A minibinder for a bacterial DUF669 domain-containing protein

This site on a bacterial DUF669 domain-containing protein mixes aromatic loop residues with charged and polar neighbors. A binder must cover the greasy surfaces while leaving polar groups with partners or water. Every structure and binding effect described here is computed, not measured.

Target: MKGIVNMANVQEQGSYVLPPEGVYEVEIVEVVDKTSFNGDPLISIKLMITEGEYQNKAWIWDNILIPSSNSSAAKILGRTKHFLHCIGEPYEGQEVEWDSNNWIYKPCRIRIAHEAPNEYHKRAKVVISEYILNEEQQSPEEGPF

Starting binder, 92 residues: SEEFNSPKDKELERLIKEFFKEMKHTLKIDSDLEDVVEMFSIFLKKKGISSSKFSLNKVQKMIQFLGREAYERKQRRKANGEDDDDSFLGDQ

Co-folded model of the target and the binder:
């Protein structure tokens, strides 16, 4: 069998690429509803690097926790609040409405680090050490309440 | 809440607690339950124990129960100023 196929705008399938530790511009490309270790809502997100040498060649995964417990969740909600702020979603107030489907295609800036391989993951694992606000998204000094 | 009273349930409980002790600094509150269950399967394999010995549903429920219990214990200790360890689970 013979044929002709258009490859002009087709990205070649690549092997896994480990981006170096550092700061990257990324975009959320996938969200999946999951459950955390202790039973709280967990949104697994997949981010793609959108600029530089690793553009469209590397994906990073992260978990965004929505604690439902009244126990000491303030530090964890602080991370989630910062994430929402960095992607331009509602993040302040007593009743923050969220919908993880709105997160798809939101850009943000992240810092990544590597975790060494072990018995439970055989390759170095990329983790997000920080979501970074751009200079134009500085937090207001005070909220309306 | 469901009690884990059988000899097999007590064996599973002991194994999960040993696993938590080994993973004290790796497990996080935002760890995905399915990933933790997979890591526990690797732990069992390392000990020469078939993962089919325990039902998946029982393993998930007990990991979630014990994980929540350990996390809440650590948070009470931190609130009382008794624990400054960064680990999610603290000492078991």
């Amino acid at each position: 069998m013979k044929g002709i196929v258009n490859m002009a705008n087709v990205q070649e399938q690549g092997s896994y690429v480990l981006p170096p530790e550092g700061v990257y511009e990324v975009e959320i490309v996938e969200v999946v509803d999951k459950t955390s270790f202790n039973g709280d809502p967990l949104i697994s997100i997949k981010l793609m690097i959108t600029e530089g040498e690793y553009q469209n060649k590397a994906w990073i995964w992260d978990n965004i926790l929505i604690p439902s417990s009244n126990s000491s969740a303030a530090k964890i909600l602080g991370r989630t609040k910062h994430f929402l702020h960095c992607i331009g979603e509602p993040y302040e107030g007593q009743e923050v409405e969220w919908d993880s489907n709105n997160w798809i295609y939101k850009p943000c800036r992240i810092r990544i680090a590597h975790e060494a391989p072990n018995e439970y993951h055989k390759r170095a694992k990329v983790v997000i050490s920080e979501y970074i606000l751009n200079e134009e998204q500085q937090s207001p000094e005070e909220g309306p309440f | 809440s469901e009690e884990f009273n059988s000899p097999k349930d007590k064996e599973l409980e002991r194994l999960i607690k040993e696993f938590f002790k080994e993973m004290k600094h790796t497990l996080k509150i935002d760890s995905d339950l399915e990933d933790v269950v997979e890591m526990f399967s690797i732990f069992l394999k390392k000990k020469g124990i078939s993962s089919s010995k325990f039902s998946l549903n029982k393993v998930q429920k007990m990991i979630q129960f014990l994980g929540r219990e350990a996390y809440e214990r650590k948070q009470r200790r931190k609130a009382n100023g008794e624990d400054d360890d960064d680990s999610f689970l603290g000492d078991q």

Initially, binder Phe20, Leu27, Val36, Ile63, Phe88 and Leu89 surround target Phe37, while binder Met23, Met39 and Ile42 meet target Tyr120. All mutations are in the binder, each made on the current lead, the best design so far.

Mutant 1. Here is the call for F20W with L33Y: predicted binding is sharply down. In the lead, helix 1's Phe20 touches target Phe37, and the backbone of helix 2's Leu33 hydrogen-bonds to target Thr35. The mutant has no reliable pose. Either larger ring could crowd the interface.

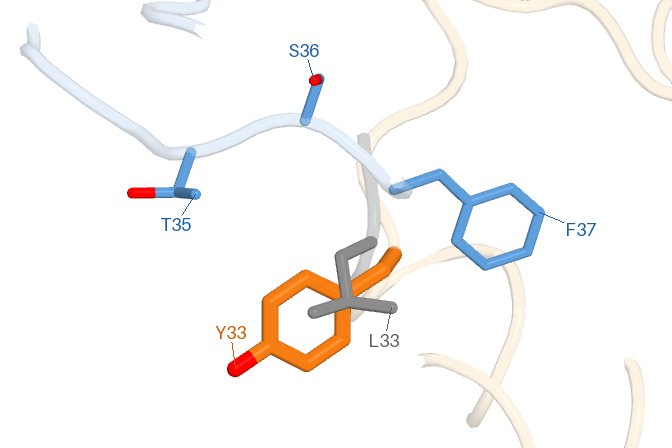
L33Y near target Thr35, Ser36 and Phe37, with the old side chain gray, the new orange and target residues blue. In every panel, a dashed line is a polar contact in that particular model; some don't hold up in repeat predictions, and the text doesn't count them.

Mutant 2. With M39R installed, the design is predicted to be an inferior binder. Met39, on helix 2, lies against target Tyr120, whereas the arginine version cannot be placed confidently. The ring may prefer a flexible, nonpolar partner.

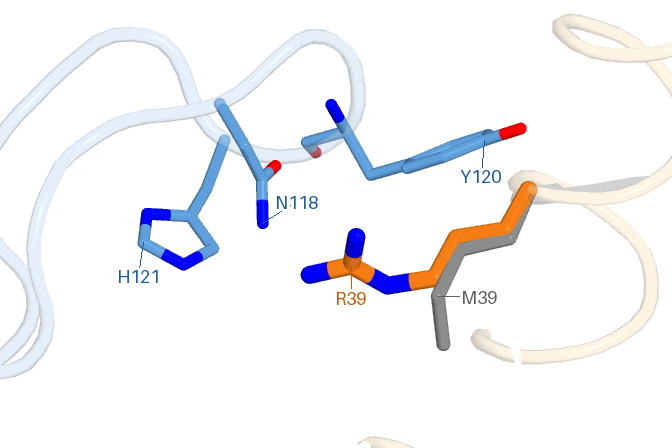
M39R laid onto the earlier design's pose, with target Asn118, Tyr120 and His121.

Mutant 3. Here M39S and I63Y are examined. Modelled binding is diminished by them. The lead's Met39 covers target Tyr120 and its Ile63, on helix 3, covers target Phe37; the mutant's pose is uncertain. Serine offers less nonpolar surface and tyrosine needs more room, so either could be responsible.

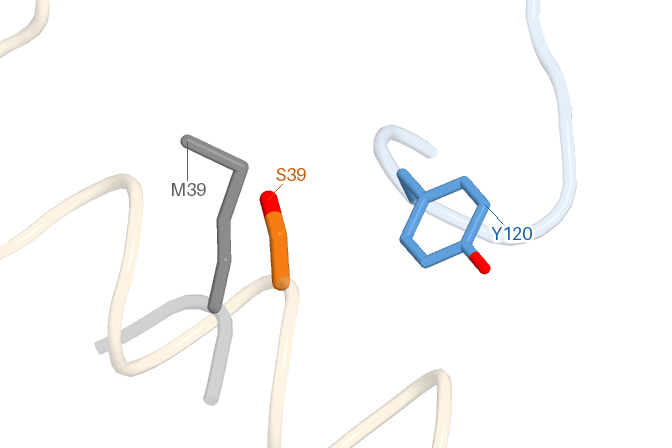
M39S beside target Tyr120.

Mutant 4. S31F and I63R, when placed in the current lead, shift predicted binding very unfavorably. Binder loop residue Ser31 pairs backbone to backbone with target Phe37, whose ring Ile63 touches. No dependable pose emerges. Added loop bulk or a charge beside the ring might explain this.

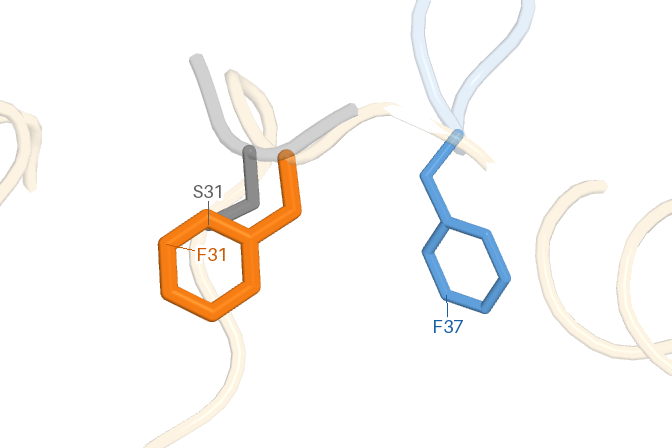
S31F beside target Phe37.

Mutant 5. The I29P, G67A variant is built from the current lead. It is computed to be the stronger binder and becomes the lead. In the loop, Ile29 touches target Leu65 and Ile76; proline keeps Ile76. On helix 3, Gly67 only grazes target Phe37, while alanine rests against it and Asn38. Binder Ser31 and Leu33 also gain packing with that ring. Proline may stiffen the loop, and alanine may fill a gap and steady the helix, but their contributions cannot be separated.

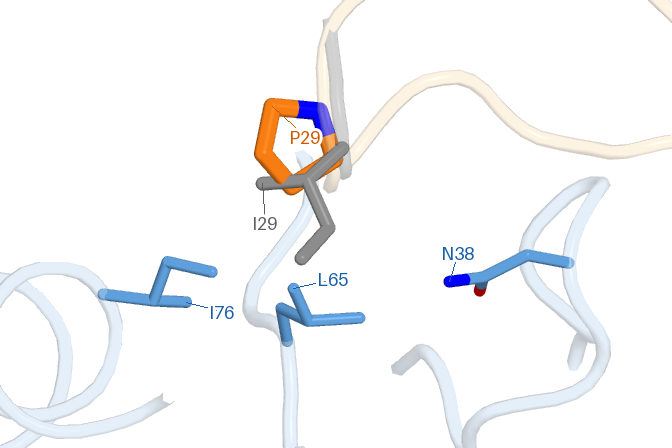
I29P with target Asn38, Leu65 and Ile76.

Mutant 6. When P29I and L33Y are introduced, predicted binding declines steeply. The lead's Pro29 meets target Ile76, and its Leu33 engages target Thr35 and Phe37, but the mutant lacks a trustworthy pose. Because the starting binder accommodates Ile29, suspicion falls on Tyr33, shared with mutant 1 though never tested alone.

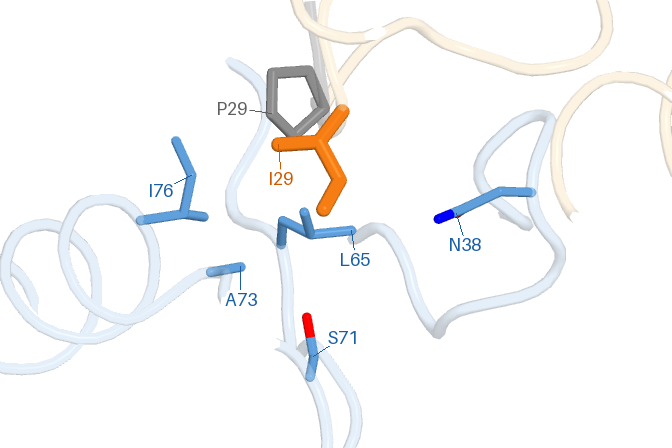
P29I with target Asn38, Leu65, Ser71, Ala73 and Ile76.

Mutant 7. Here is the call for D32A: predicted binding is up, and this becomes the lead. Binder loop residue Asp32 forms a salt bridge with target Lys34; alanine merely brushes that lysine and its neighbors. Binder Glu34 takes over the bridge, while binder Ala67 loses its packing with target Asn38. A small neutral residue plausibly spares the cost of stripping water from a carboxylate, with the lysine still paired.

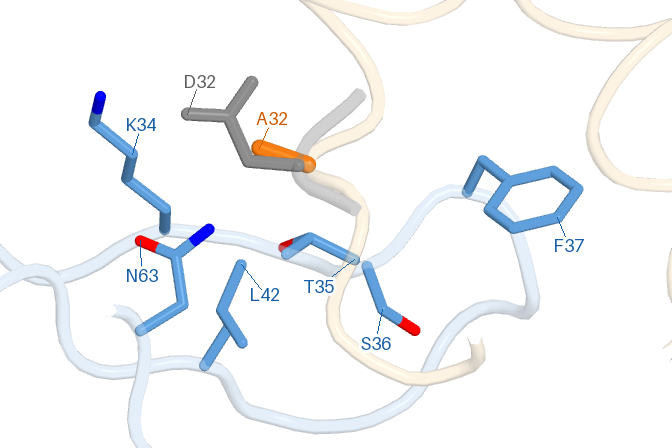
D32A with target Lys34, Thr35, Ser36, Phe37, Leu42 and Asn63.

Mutant 8. With R68K installed, the design is expected to be a roughly equivalent binder, and the lead stands. Arg68, on helix 3, skims target Asn38 and Asp40, while lysine leans on Asn38. Both are long and positive, which may make them interchangeable here.

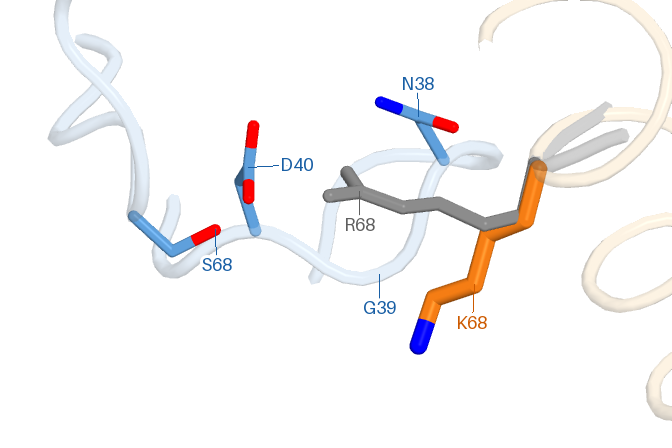
R68K with target Asn38, Gly39, Asp40 and Ser68.

Mutant 9. Here A67P and Y71Q are examined. Computed binding is diminished by them. On helix 3, Ala67 touches target Phe37 and Tyr71 grazes target Asn38 and Ser72; neither replacement holds a consistent contact. Binder Phe88 and Leu89 also lose their packing on Phe37. Proline may distort the helix, though losing the tyrosine could contribute.

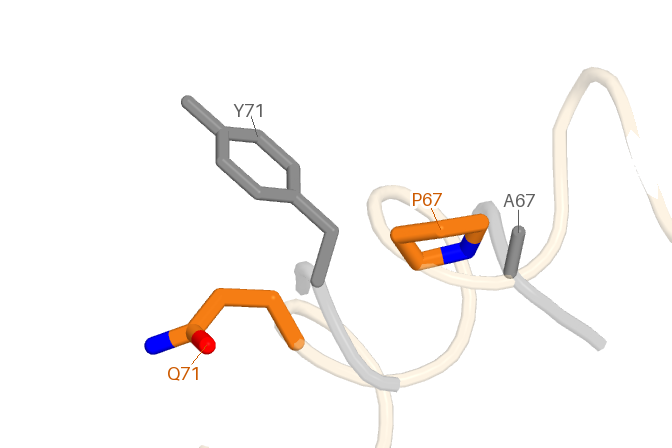
Y71Q and A67P, the old binder laid onto the new pose, with no target residue close enough to draw.

Mutant 10. I42V and I63W, when placed in the current lead, shift modelled binding strongly for the worse. Valine on helix 2 still meets target Tyr120, and tryptophan still meets target Phe37, but binder Leu27, Ser31 and Leu89 lose their packing on Phe37. The bulky indole may push its neighbors away; the shorter valine may also cost something.

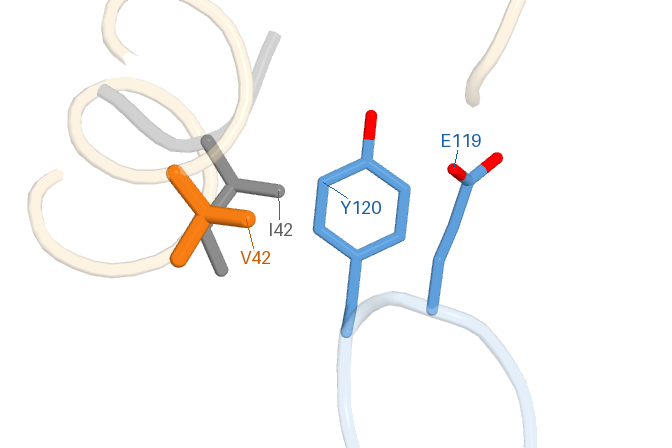
I42V with target Glu119 and Tyr120.

Mutant 11. The A32Q, A67V variant is built from the current lead. It is predicted to be much the weaker binder. Glutamine reaches beyond alanine to pack against target Lys34, Leu42 and Asn63, hydrogen-bonding to the last. Valine adds target Asn38 to its Phe37 contact. Yet binder Phe20 and Leu89 lose Phe37, suggesting that extra bulk at one or both positions disturbs the wider fit.

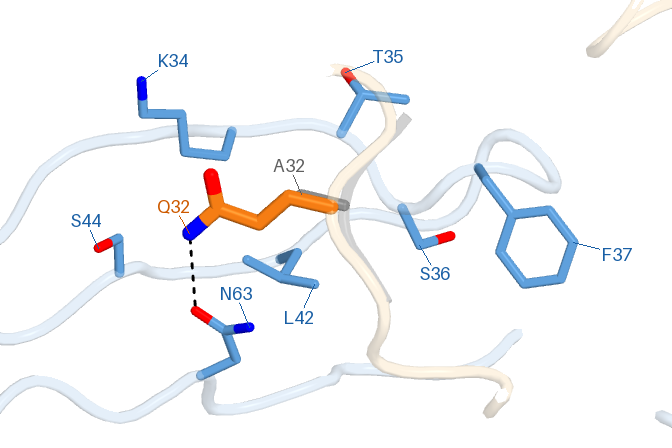
A32Q with target Lys34, Thr35, Ser36, Phe37, Leu42, Ser44 and Asn63.

Mutant 12. When P29L and A67S are introduced, expected binding declines. Leucine only brushes target Ile76, where proline sits snugly. Serine keeps alanine's contact with target Phe37 and hydrogen-bonds to its backbone. Binder Asp30 gains Ile76 and moves clear of target Asp62, while binder Phe88 loses target Asn38. A looser loop or a poorly solvated hydroxyl may outweigh the gains.

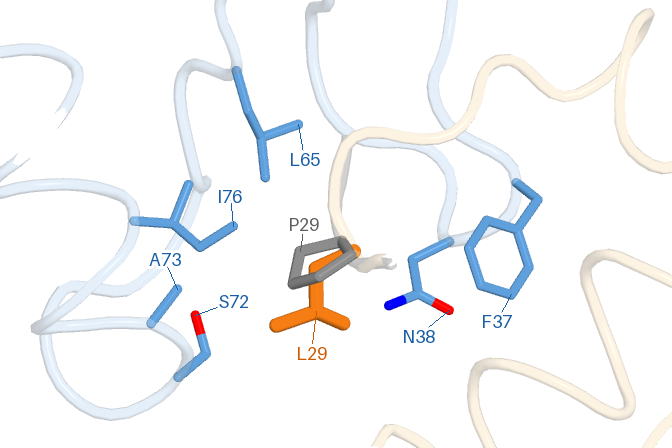
P29L with target Phe37, Asn38, Leu65, Ser72, Ala73 and Ile76.

Mutant 13. Here is the call for E34D with A67N: predicted binding is far down. Aspartate on helix 2 preserves the salt bridge to target Lys34, and asparagine adds hydrogen bonds to target Asn38 and the Phe37 backbone. However, binder Ser31 and Leu33 stop packing against Phe37. The new bonds apparently cannot repay that loss, which either mutation might cause.

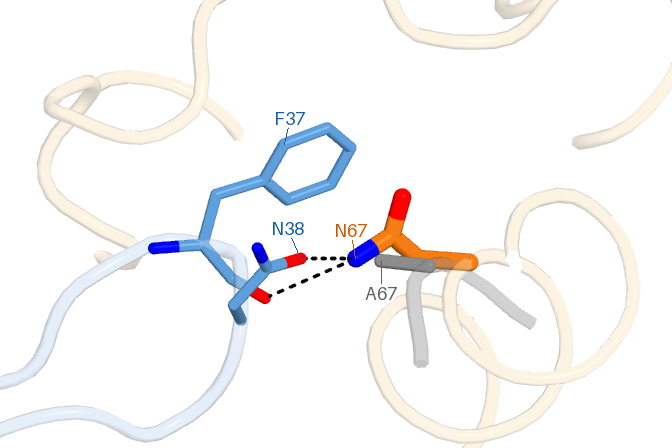
A67N with target Phe37 and Asn38.

Mutant 14. With S31N and Q64M installed, the design is predicted to be a superior binder and becomes the lead. Asparagine retains serine's backbone bond and packing with target Phe37. On helix 3, Gln64 only skims the target, whereas methionine settles against target Gly39. A nonpolar chain may suit the surface that glycine leaves open, though neither mutation is tested alone.

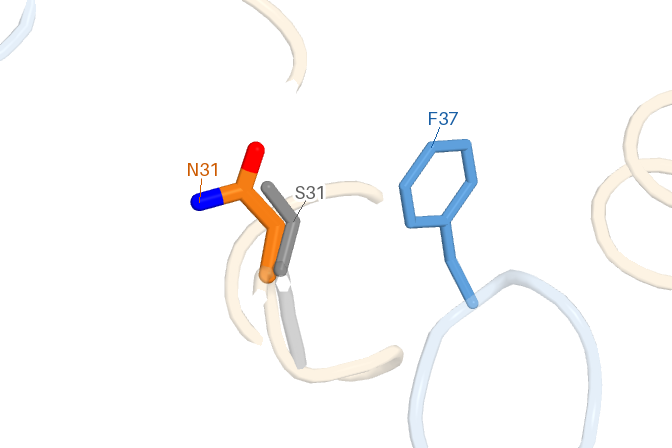
S31N beside target Phe37.

Mutant 15. Here D30Q is examined. Modelled binding is essentially unaffected, so the lead stays. Glutamine removes the like-charge pairing of binder loop residue Asp30 with target Asp62, while keeping the packing and backbone hydrogen bond with target Asn63. The repulsion seems to cost little.

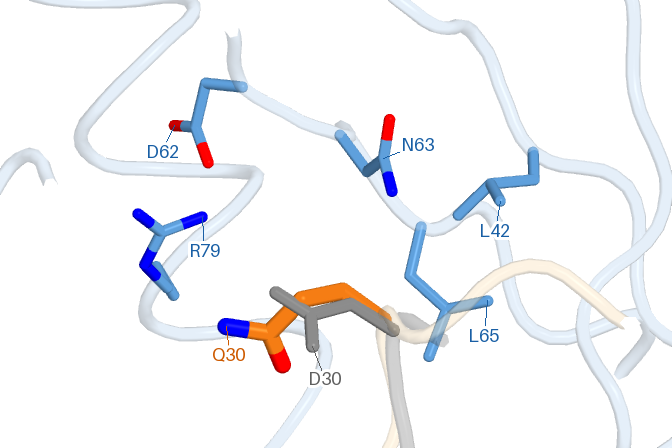
D30Q with target Leu42, Asp62, Asn63, Leu65 and Arg79.

Mutant 16. E34R and I42V, when placed in the current lead, shift predicted binding unfavorably. Arginine gives up glutamate's salt bridge to target Lys34 and finds no lasting partner, while valine still touches target Tyr120. Charge reversal is a plausible cause, but I42V also appears in mutant 10 and cannot be cleared.

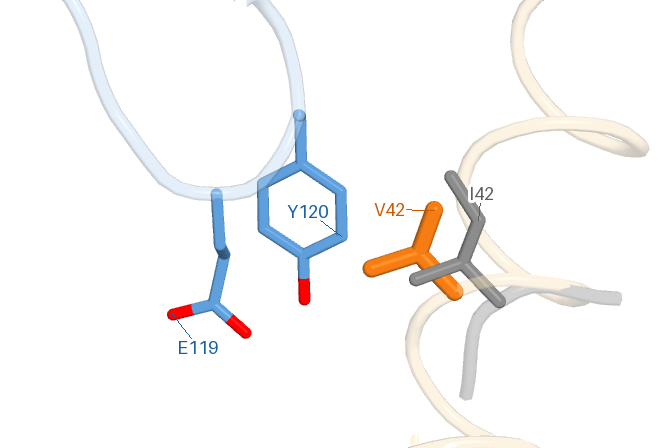
I42V beside target Glu119 and Tyr120.

Mutant 17. The L33S, I63L variant is built from the current lead. It is computed to be by far the weaker binder. Serine keeps Leu33's backbone bond to target Thr35 and its contact with target Phe37, but Leu63 hardly reaches the ring that isoleucine packs against. Binder Phe20 loses Phe37 too, and binder Met64 loses target Gly39. Side-chain shape, as well as greasiness, appears to matter.

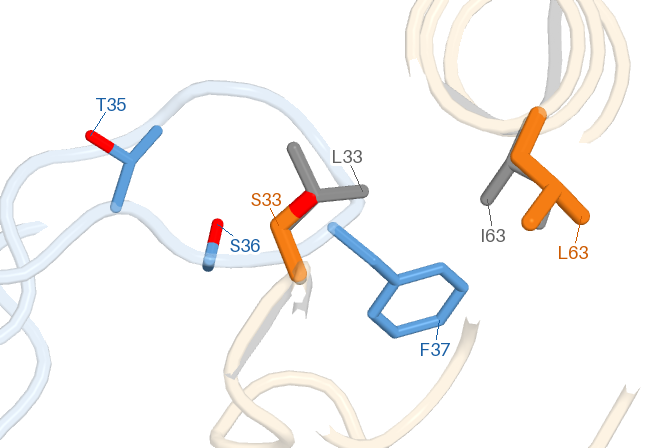
L33S and I63L with target Thr35, Ser36 and Phe37.

The best design is mutant 14, carrying I29P, S31N, D32A, Q64M and G67A. It is predicted to bind far better than the starting binder, with a confidently modelled interface.

Final binder: SEEFNSPKDKELERLIKEFFKEMKHTLKPDNALEDVVEMFSIFLKKKGISSSKFSLNKVQKMIMFLAREAYERKQRRKANGEDDDDSFLGDQ

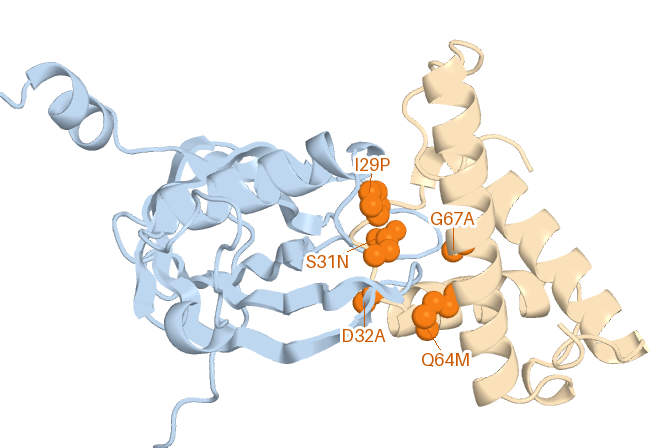
The final complex, target pale blue and binder pale orange, with side chains that differ from the start as orange spheres.

The predictions favor a close nonpolar enclosure for target Phe37, built from binder Phe20, Leu27, Leu33, Val36, Ile63, Ala67, Phe88 and Leu89. Every replacement of Leu33, Ile63 or Ala67 fares worse, although always alongside another mutation. Target Tyr120 appears to want nonpolar partners too: binder Met23, Met39 and Ile42.

Between these, the favored binder has proline at 29 against target Ile76, a small neutral residue at 32, and backbone hydrogen bonds from 31 and 33 to target Phe37 and Thr35. It also offers glutamate at 34 to target Lys34 and methionine at 64 to target Gly39. Binder positions 30 and 68 tolerate the similar-sized polar replacements tried. The predictions argue against crowding target Phe37, putting arginine at binder position 39, or gaining hydrogen bonds at the expense of packing around that phenylalanine.